# Editing a nanobody against a carboxypeptidase regulatory-like domain-containing protein

The target is a carboxypeptidase regulatory-like domain-containing protein from Pseudomonadota.

Target sequence: MRFPHVSALAGLVTLCAAGMAEAHYPICECHMVEGDTVQCTGGFSDGSKAPGVVLDVIAYDEQVLVKGRLGPDSTLSFPRPAQDFYVLFDAGPGHTVEIEHTAIK

Starting nanobody, numbered sequentially along the chain: QVQLQESGGGLVQAGGSLRLSCAASGNIESVLRMGWYRQAPGKERELVAGITRRGYTNYADSVKGRFTISRDNAKNTVYLQMNSLKPEDTAVYYCAVRSRSASGDRGSERYWGQGTQVTVSS

Backbone model:
Amino acid sequence: MRFPHVSALAGLVTLCAAGMAEAHYPICECHMVEGDTVQCTGGFSDGSKAPGVVLDVIAYDEQVLVKGRLGPDSTLSFPRPAQDFYVLFDAGPGHTVEIEHTAIK
Amino acid sequence: QVQLQESGGGLVQAGGSLRLSCAASGNIESVLRMGWYRQAPGKERELVAGITRRGYTNYADSVKGRFTISRDNAKNTVYLQMNSLKPEDTAVYYCAVRSRSASGDRGSERYWGQGTQVTVSS
């Protein structure tokens, strides 16, 4: 009875990922477009898109003015609120971005 | 389910200082915008100060230059440093947070504390 040679595979690699916690992070940018309208685009630092990701527009008193999601093109447009507000991009755990209305030009 | 624990209220002389604290605990994945509100007897509740997770702040005009909001994200805690206090600052102070639930959908909800009394005597 012969036993086959078994090559030991080196269990390589796994530790490299542990040190890169910030390599994939959310990006959301909002700017004014025609008609007093805000357009926001969401995504991630690696260039991936964020279709269907939550994008909420929230007044400073925490009233939700728009309860939205990014479209297939990773954008959402909404009329600029008259009140002070912020935009909340929420792609899940550790993947949120808050954009103050003062940064939207 | 998120619980907010406020502390630091009390009685203080005009011109004095107080520091309020509010810690969020419970079923939390992340705490987003945090803020302080106040309600004096016979008045509507008003925003005093807010702070985003990234540290952007806003203040009611009546407290600018006297009050400072800050937060410690590792402790899910928001602070309000109140200096140069006036009798007009007398109110119940509430903390409020917007938080993403650990067991919920994508999205967030607003939670309120029970309030802490601040009384400023002349």
């Amino acid at each position: 009875m012969r036993f086959p040679h078994v090559s030991a595979l080196a269990g390589l690699v796994t530790l490299c990922a542990a040190g890169m916690a910030e390599a994939h992070y959310p990006i959301c940018e909002c700017h004014m477009v025609e008609g007093d309208t805000v357009q926001c685009t969401g995504g991630f630092s690696d260039g991936s898109k964020a279709p269907g990701v939550v994008l909420d527009v929230i007044a400073y008193d925490e009233q939700v003015l728009v309860k939205g999601r990014l479209g297939p093109d990773s954008t959402l447009s909404f009329p600029r609120p008259a009140q002070d507000f912020y935009v909340l991009f929420d792609a899940g755990p550790g993947h949120t971005v808050e954009i103050e209305h003062t940064a939207i030009k | 389910q998120v619980q907010l624990q406020e502390s630091g209220g009390g009685l203080v002389q005009a011109g004095g200082s107080l520091r309020l604290s509010c810690a969020a605990s419970g079923n939390i994945e992340s705490v987003l915008r945090m803020g302080w509100y106040r309600q004096a007897p016979g008045k509507e509740r008003e925003l005093v100060a807010g702070i985003t997770r990234r540290g952007y702040t806003n203040y009611a005009d009546s407290v600018k230059g006297r009050f400072t909001i800050s937060r410690d994200n590792a402790k899910n805690t928001v602070y309000l440093q109140m200096n140069s206090l006036k009798p007009e600052d007398t109110a119940v102070y509430y903390c409020a947070v917007r938080s993403r639930s650990a067991s919920g959908d994508r999205g967030s909800e607003r939670y309120w504390g029970q309030g802490t009394q601040v009384t400023v005597s002349s």

Every structure and binding outcome here is predicted rather than measured.

## 1. G107R

The binder's G107, in CDR3, only grazes target D90. Against the target, the G107R variant is predicted to perform better than the starting design. The arginine forms a salt bridge with target D56, lies against V54 and K67, and hydrogen-bonds to the G68 backbone. These gains probably outweigh the nearby positive charges of target K67 and R69. The edit is carried forward.

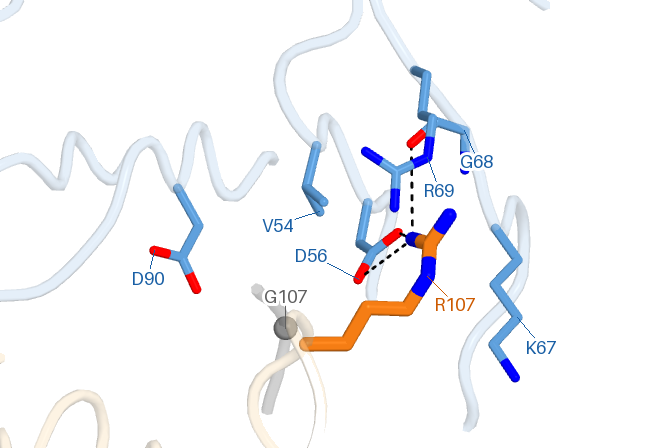
G107R, with the old residue gray, the new one orange, and target V54, D56, K67, G68, R69 and D90 blue. Only one of the repeated predictions is pictured each time, with dashes for its possible hydrogen bonds; the text goes by what most predictions agree on, which may be fewer bonds.

## 2. R53S

In CDR2, R53 brushes target T96 and E98. On a quick look at the prediction, R53S seems binding-neutral. The serine makes a backbone hydrogen bond with target E98, while binder Y56 loses contact with target E100. The long side chain appears dispensable, but the edit is not kept.

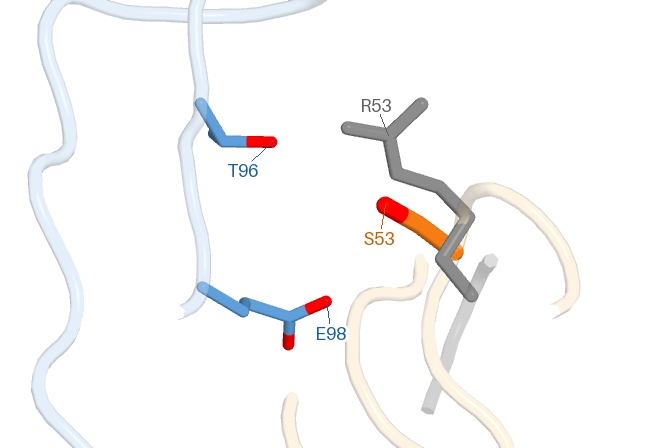
R53S beside target T96 and E98.

## 3. R33K and R98F

R33, in CDR1, rests on target Y60 and Y86 and pairs with E62 and E100. R98, in CDR3, lies against target I58, forms a salt bridge with E62, and hydrogen-bonds to Y86 and the E62 backbone. Predicted affinity after R33K and R98F is reduced.

The nanobody shifts, with K33 reaching target E62 and the Y60 backbone, and F98 merely leaning on E62. Lost polar contacts are a likely cause, though neither edit can be singled out.

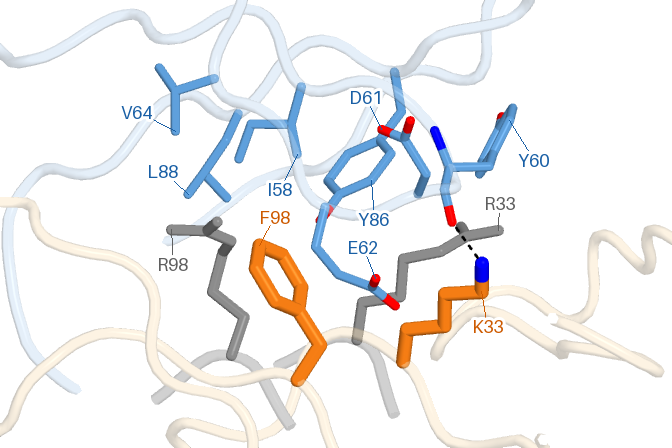
R33K and R98F among target I58, Y60, E62 and Y86.

## 4. R53M and R98T

This candidate replaces binder R53, which skims target T96 and E98, and binder R98, which holds target I58, E62 and Y86. I'd call the pair a heavy loser for predicted binding. No reliable pose emerges, so there are no new contacts to read. Since position 53 tolerates serine, I suspect R98T.

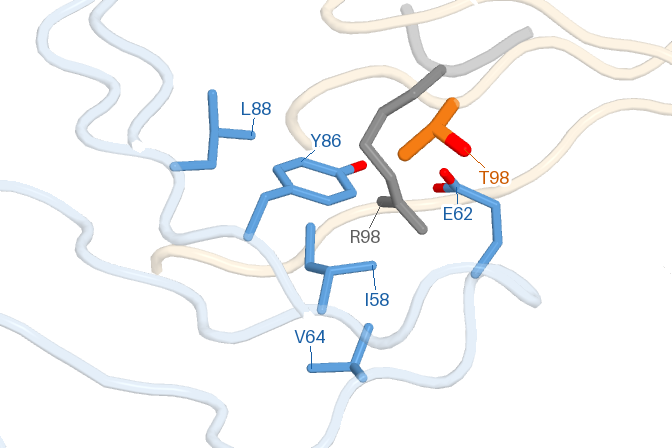
R98T laid onto the earlier design's pose, near target I58, E62 and Y86.

## 5. N58T

N58, in CDR2, sits against target Y60. N58T leaves computed affinity about as it is. Threonine meets the same ring, so one small polar side chain apparently serves as well as the other. The best design so far retains N58.

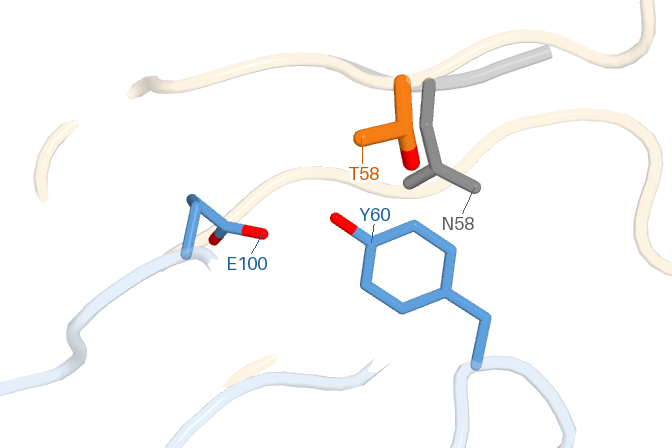
N58T with target Y60 and E100.

## 6. R107E

This edit reverses the charge of binder R107, which pairs with target D56 and touches V54, K67 and G68. The R107E variant is predicted to perform worse than the best design so far. Glutamate finds a salt bridge with target K67 but gives up the other contacts. Pairing with the lysine seems a poor trade for arginine's wider hold.

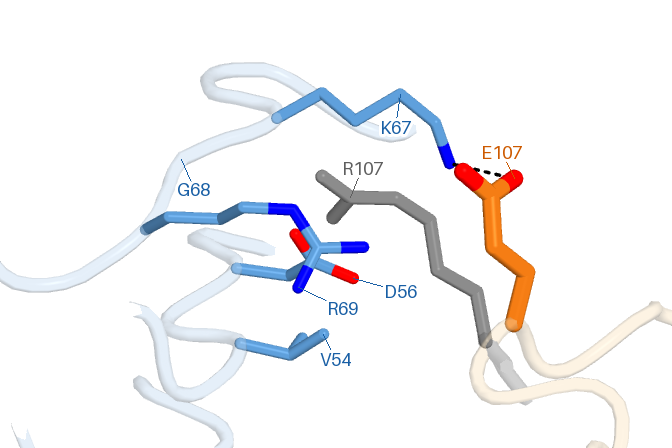
R107E near target V54, D56, K67, G68 and R69.

## 7. R98Y

Tyrosine replaces the binder arginine that engages target I58, E62 and Y86. In the model, R98Y seems to hurt binding badly. The nanobody can no longer be placed with confidence. Presumably a rigid, neutral ring cannot reproduce arginine's charge and hydrogen bonding at target E62.

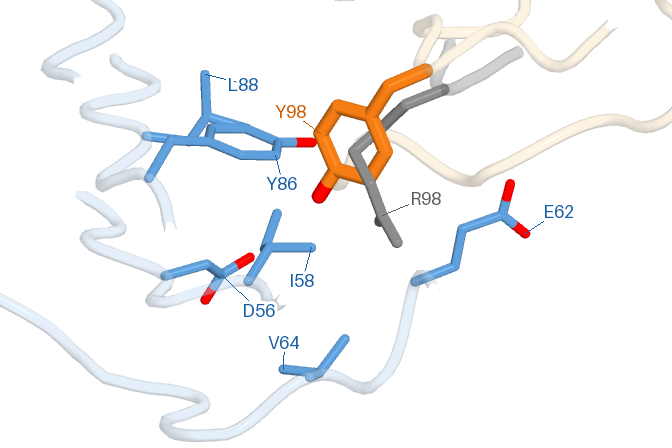
R98Y with target D56, I58, E62 and Y86.

## 8. R100K

R100, in CDR3, forms a salt bridge with target D90. Expected affinity after R100K is essentially unchanged. Lysine preserves the bridge and lies against target D90 and G92, suggesting that either positive side chain will do. R100 stays.

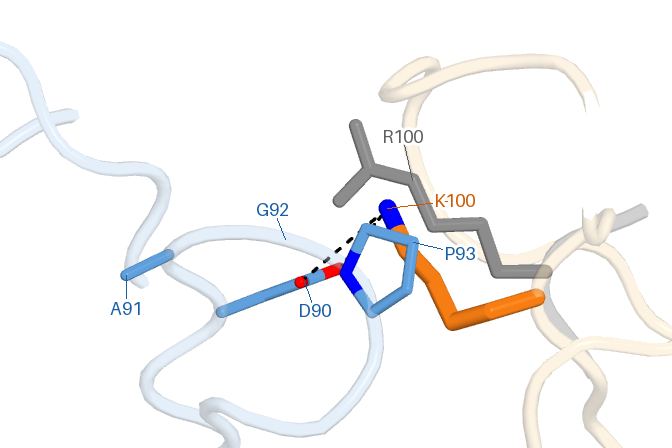
R100K beside target D90, A91, G92 and P93.

## 9. R98T

R98T now comes alone, at the binder position contacting target I58, E62 and Y86. I'd call it a large loss for predicted binding. Again there is no trustworthy pose, so this edit is enough to cause such a drop without R53M. Threonine is uncharged and probably too short to reach arginine's partners.

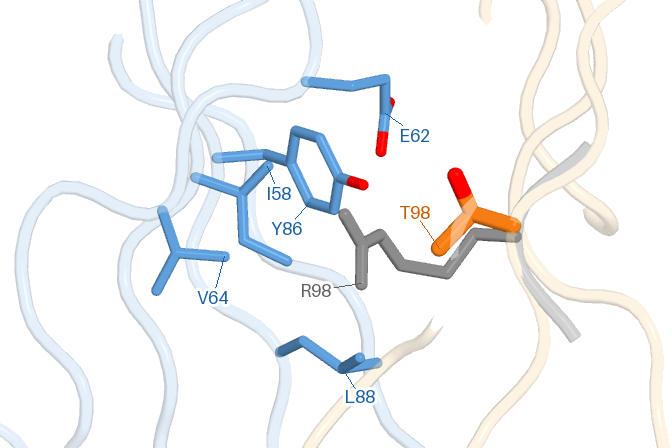
R98T superimposed on the earlier design's pose, with target I58, E62, V64, Y86 and L88.

## 10. S108K and R110L

Both edits fall in CDR3, where S108 lightly touches target L88 and D90, and R110 rests on target E62 and hydrogen-bonds to the D61 and E62 backbone. Together, S108K and R110L sharply weaken modelled affinity. The prediction settles on no dependable arrangement. Crowding by lysine or the loss of arginine's hydrogen bonds could be responsible, and this candidate cannot separate them.

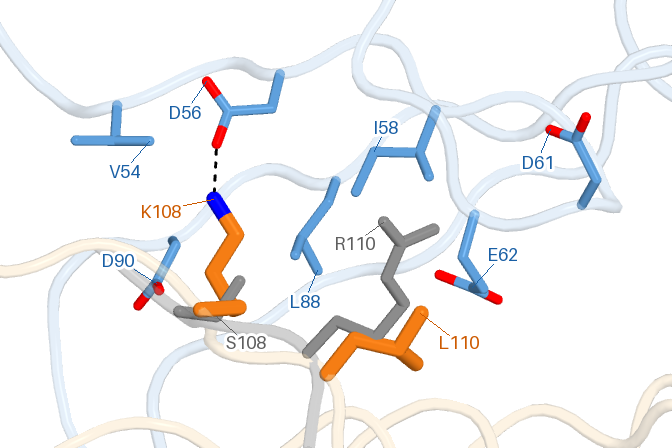
S108K and R110L near target D61, E62, L88 and D90.

## 11. R107N

A short, neutral amide replaces binder R107, the partner of target V54, D56, K67 and G68. Against the target, the R107N variant is computed to perform worse than the best design so far. Asparagine only grazes target K67. Any relief from charge repulsion apparently fails to repay the lost salt bridge and packing.

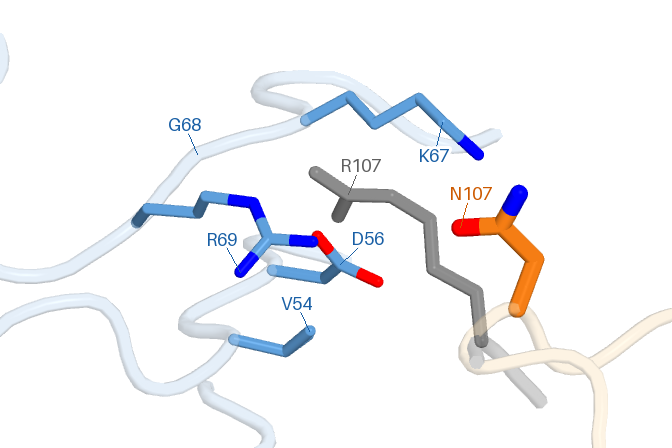
R107N among target V54, D56, K67, G68 and R69.

## 12. N58H

Histidine goes in where binder N58 meets target Y60. At a glance, N58H seems to help predicted binding. H58 lies against the same tyrosine, and binder R33 gains a salt bridge with target E98. A ring may fit Y60 better than asparagine or threonine does, although the benefit could also be indirect. N58H joins G107R in the best design so far.

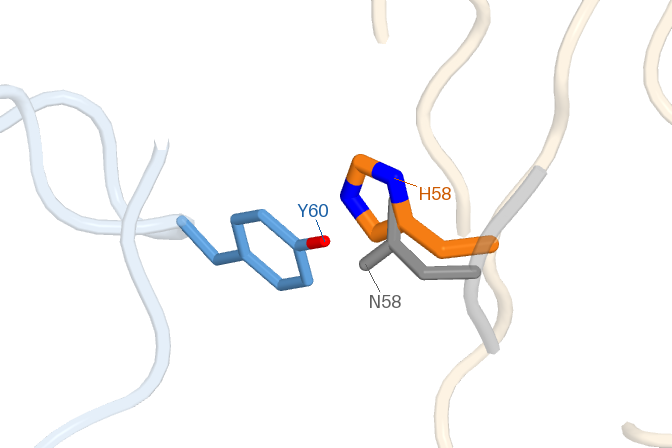
N58H next to target Y60.

## 13. R53S and E109K

Binder R53 now just brushes target E98, and E109, in CDR3, has no lasting contact with the target. Predicted affinity after R53S and E109K is about the same. S53 remains at the margin and K109 finds no steady partner, which probably explains why even a charge reversal is tolerated. Neither edit is kept.

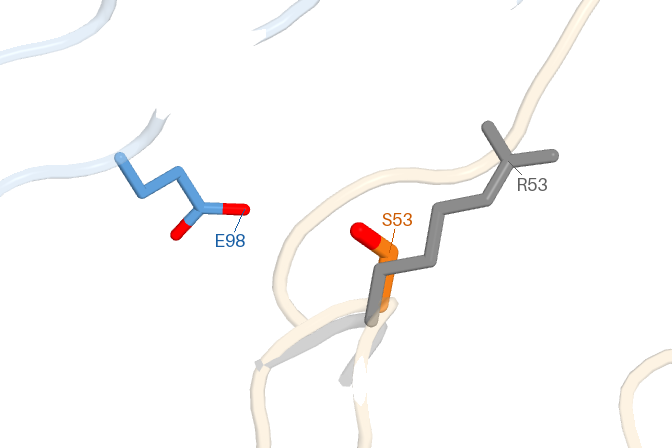
R53S next to target E98.

## 14. R107A

This edit trims binder R107, with its contacts to target V54, D56, K67 and G68, down to a methyl group. I'd call R107A a loser for modelled binding. Alanine makes only glancing contact with target D56 and K67. Taken with glutamate and asparagine, it suggests that this position needs reach and positive charge.

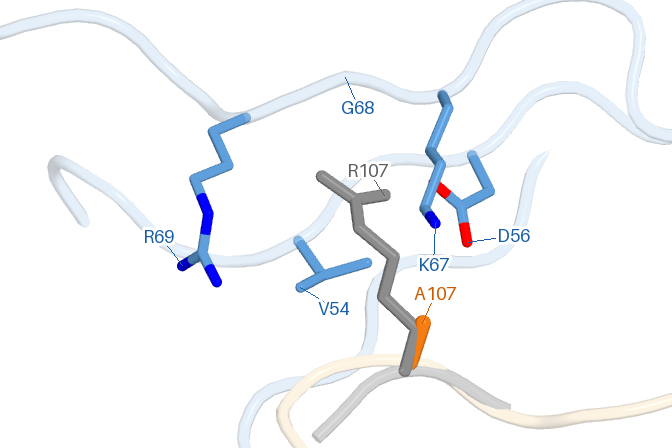
R107A with target V54, D56, K67, G68 and R69.

## 15. R33Y

In the best design so far, binder R33 lies on target Y86 and bridges to E98 and E100. R33Y weakens predicted affinity. Tyrosine nestles against target Y60, E62 and Y86 and hydrogen-bonds to the Y60 backbone, while binder Y37 loses its own bond to that backbone. On so acidic a patch, added packing probably cannot replace the salt bridges.

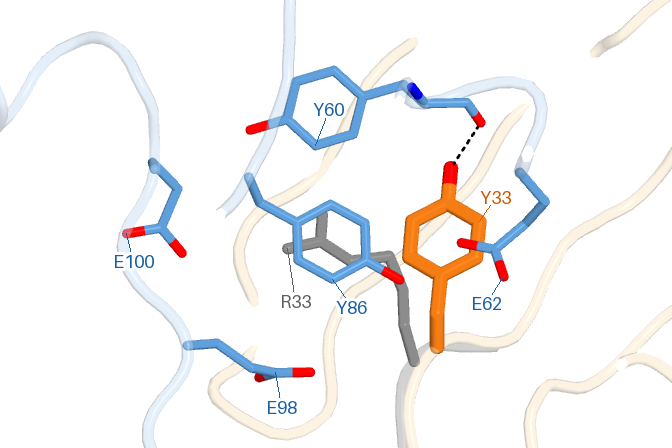
R33Y among target Y60, E62, Y86, E98 and E100.

## 16. E29Y

E29, in CDR1, skims target P93. The E29Y variant is predicted to perform on par with the best design so far. Tyrosine only brushes target P93 and G94, so the position seems too peripheral to make use of a ring. E29 stays.

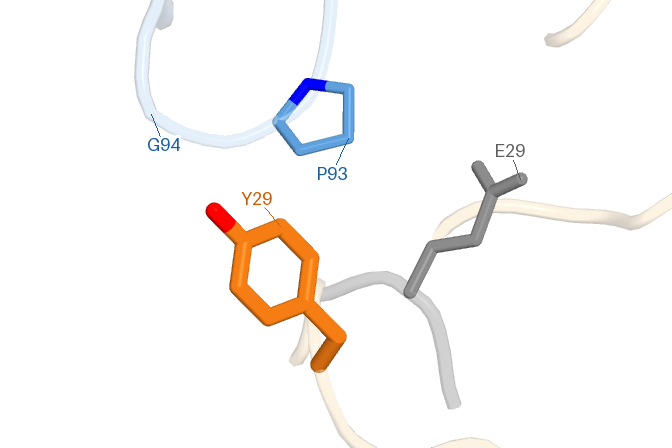
E29Y beside target P93 and G94.

## 17. T52S and R110L

T52, in CDR2, rests against target E98, and binder R110 now simply lies against target E62. On the prediction, T52S with R110L seems to help binding greatly, and both are kept. S52 lightly touches target E98 and E100, and L110 maintains the contact with E62. Framework L47 gains contact with target D61, and binder R107's charge no longer sits close to that of target K67.

These modest changes don't explain so large a gain, and neither edit can take the credit alone. Leucine is evidently acceptable at 110 here, which casts suspicion on S108K in candidate 10.

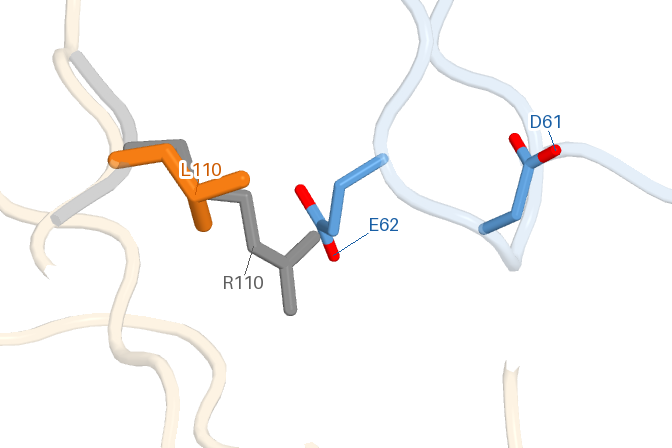
R110L with target D61 and E62.

## The final design

The best design overall carries T52S, N58H, G107R and R110L. Its interface is confidently modelled, and it is predicted to bind far better than the starting nanobody.

Final sequence: QVQLQESGGGLVQAGGSLRLSCAASGNIESVLRMGWYRQAPGKERELVAGISRRGYTHYADSVKGRFTISRDNAKNTVYLQMNSLKPEDTAVYYCAVRSRSASGDRRSELYWGQGTQVTVSS

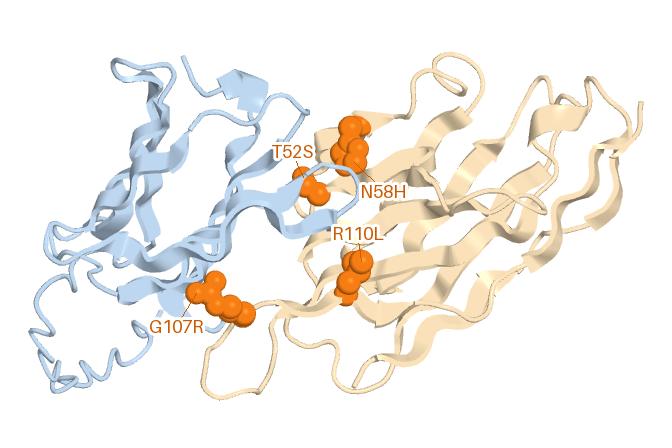
The whole final complex, with the target pale blue, the binder pale orange, and the side chains changed by T52S, N58H, G107R and R110L as orange spheres.

## What this target wants from a binder

The predictions favor long, positive side chains aimed at the acidic residues on the target's strands. Binder R98, on target E62 and I58, looks the least replaceable. Arginine is also preferred at binder 107, facing target D56, and at binder 33, facing target E98 and E100. At binder 100, either arginine or lysine can pair with target D90.

Around the target's Y60 and D61 loop, the models favor histidine at binder 58, with framework Y37 and L47 packed alongside. They also favor serine at binder 52 together with leucine at 110. Binder positions 29, 53 and 109 appear tolerant, with no gain from the edits tried.

The predictions argue against aromatic or short residues at binder 98, short or acidic ones at 107, tyrosine at 33, and S108K combined with R110L. Above all, they favor keeping the salt bridges of binder R33, R98 and R107, even when a replacement offers new contacts.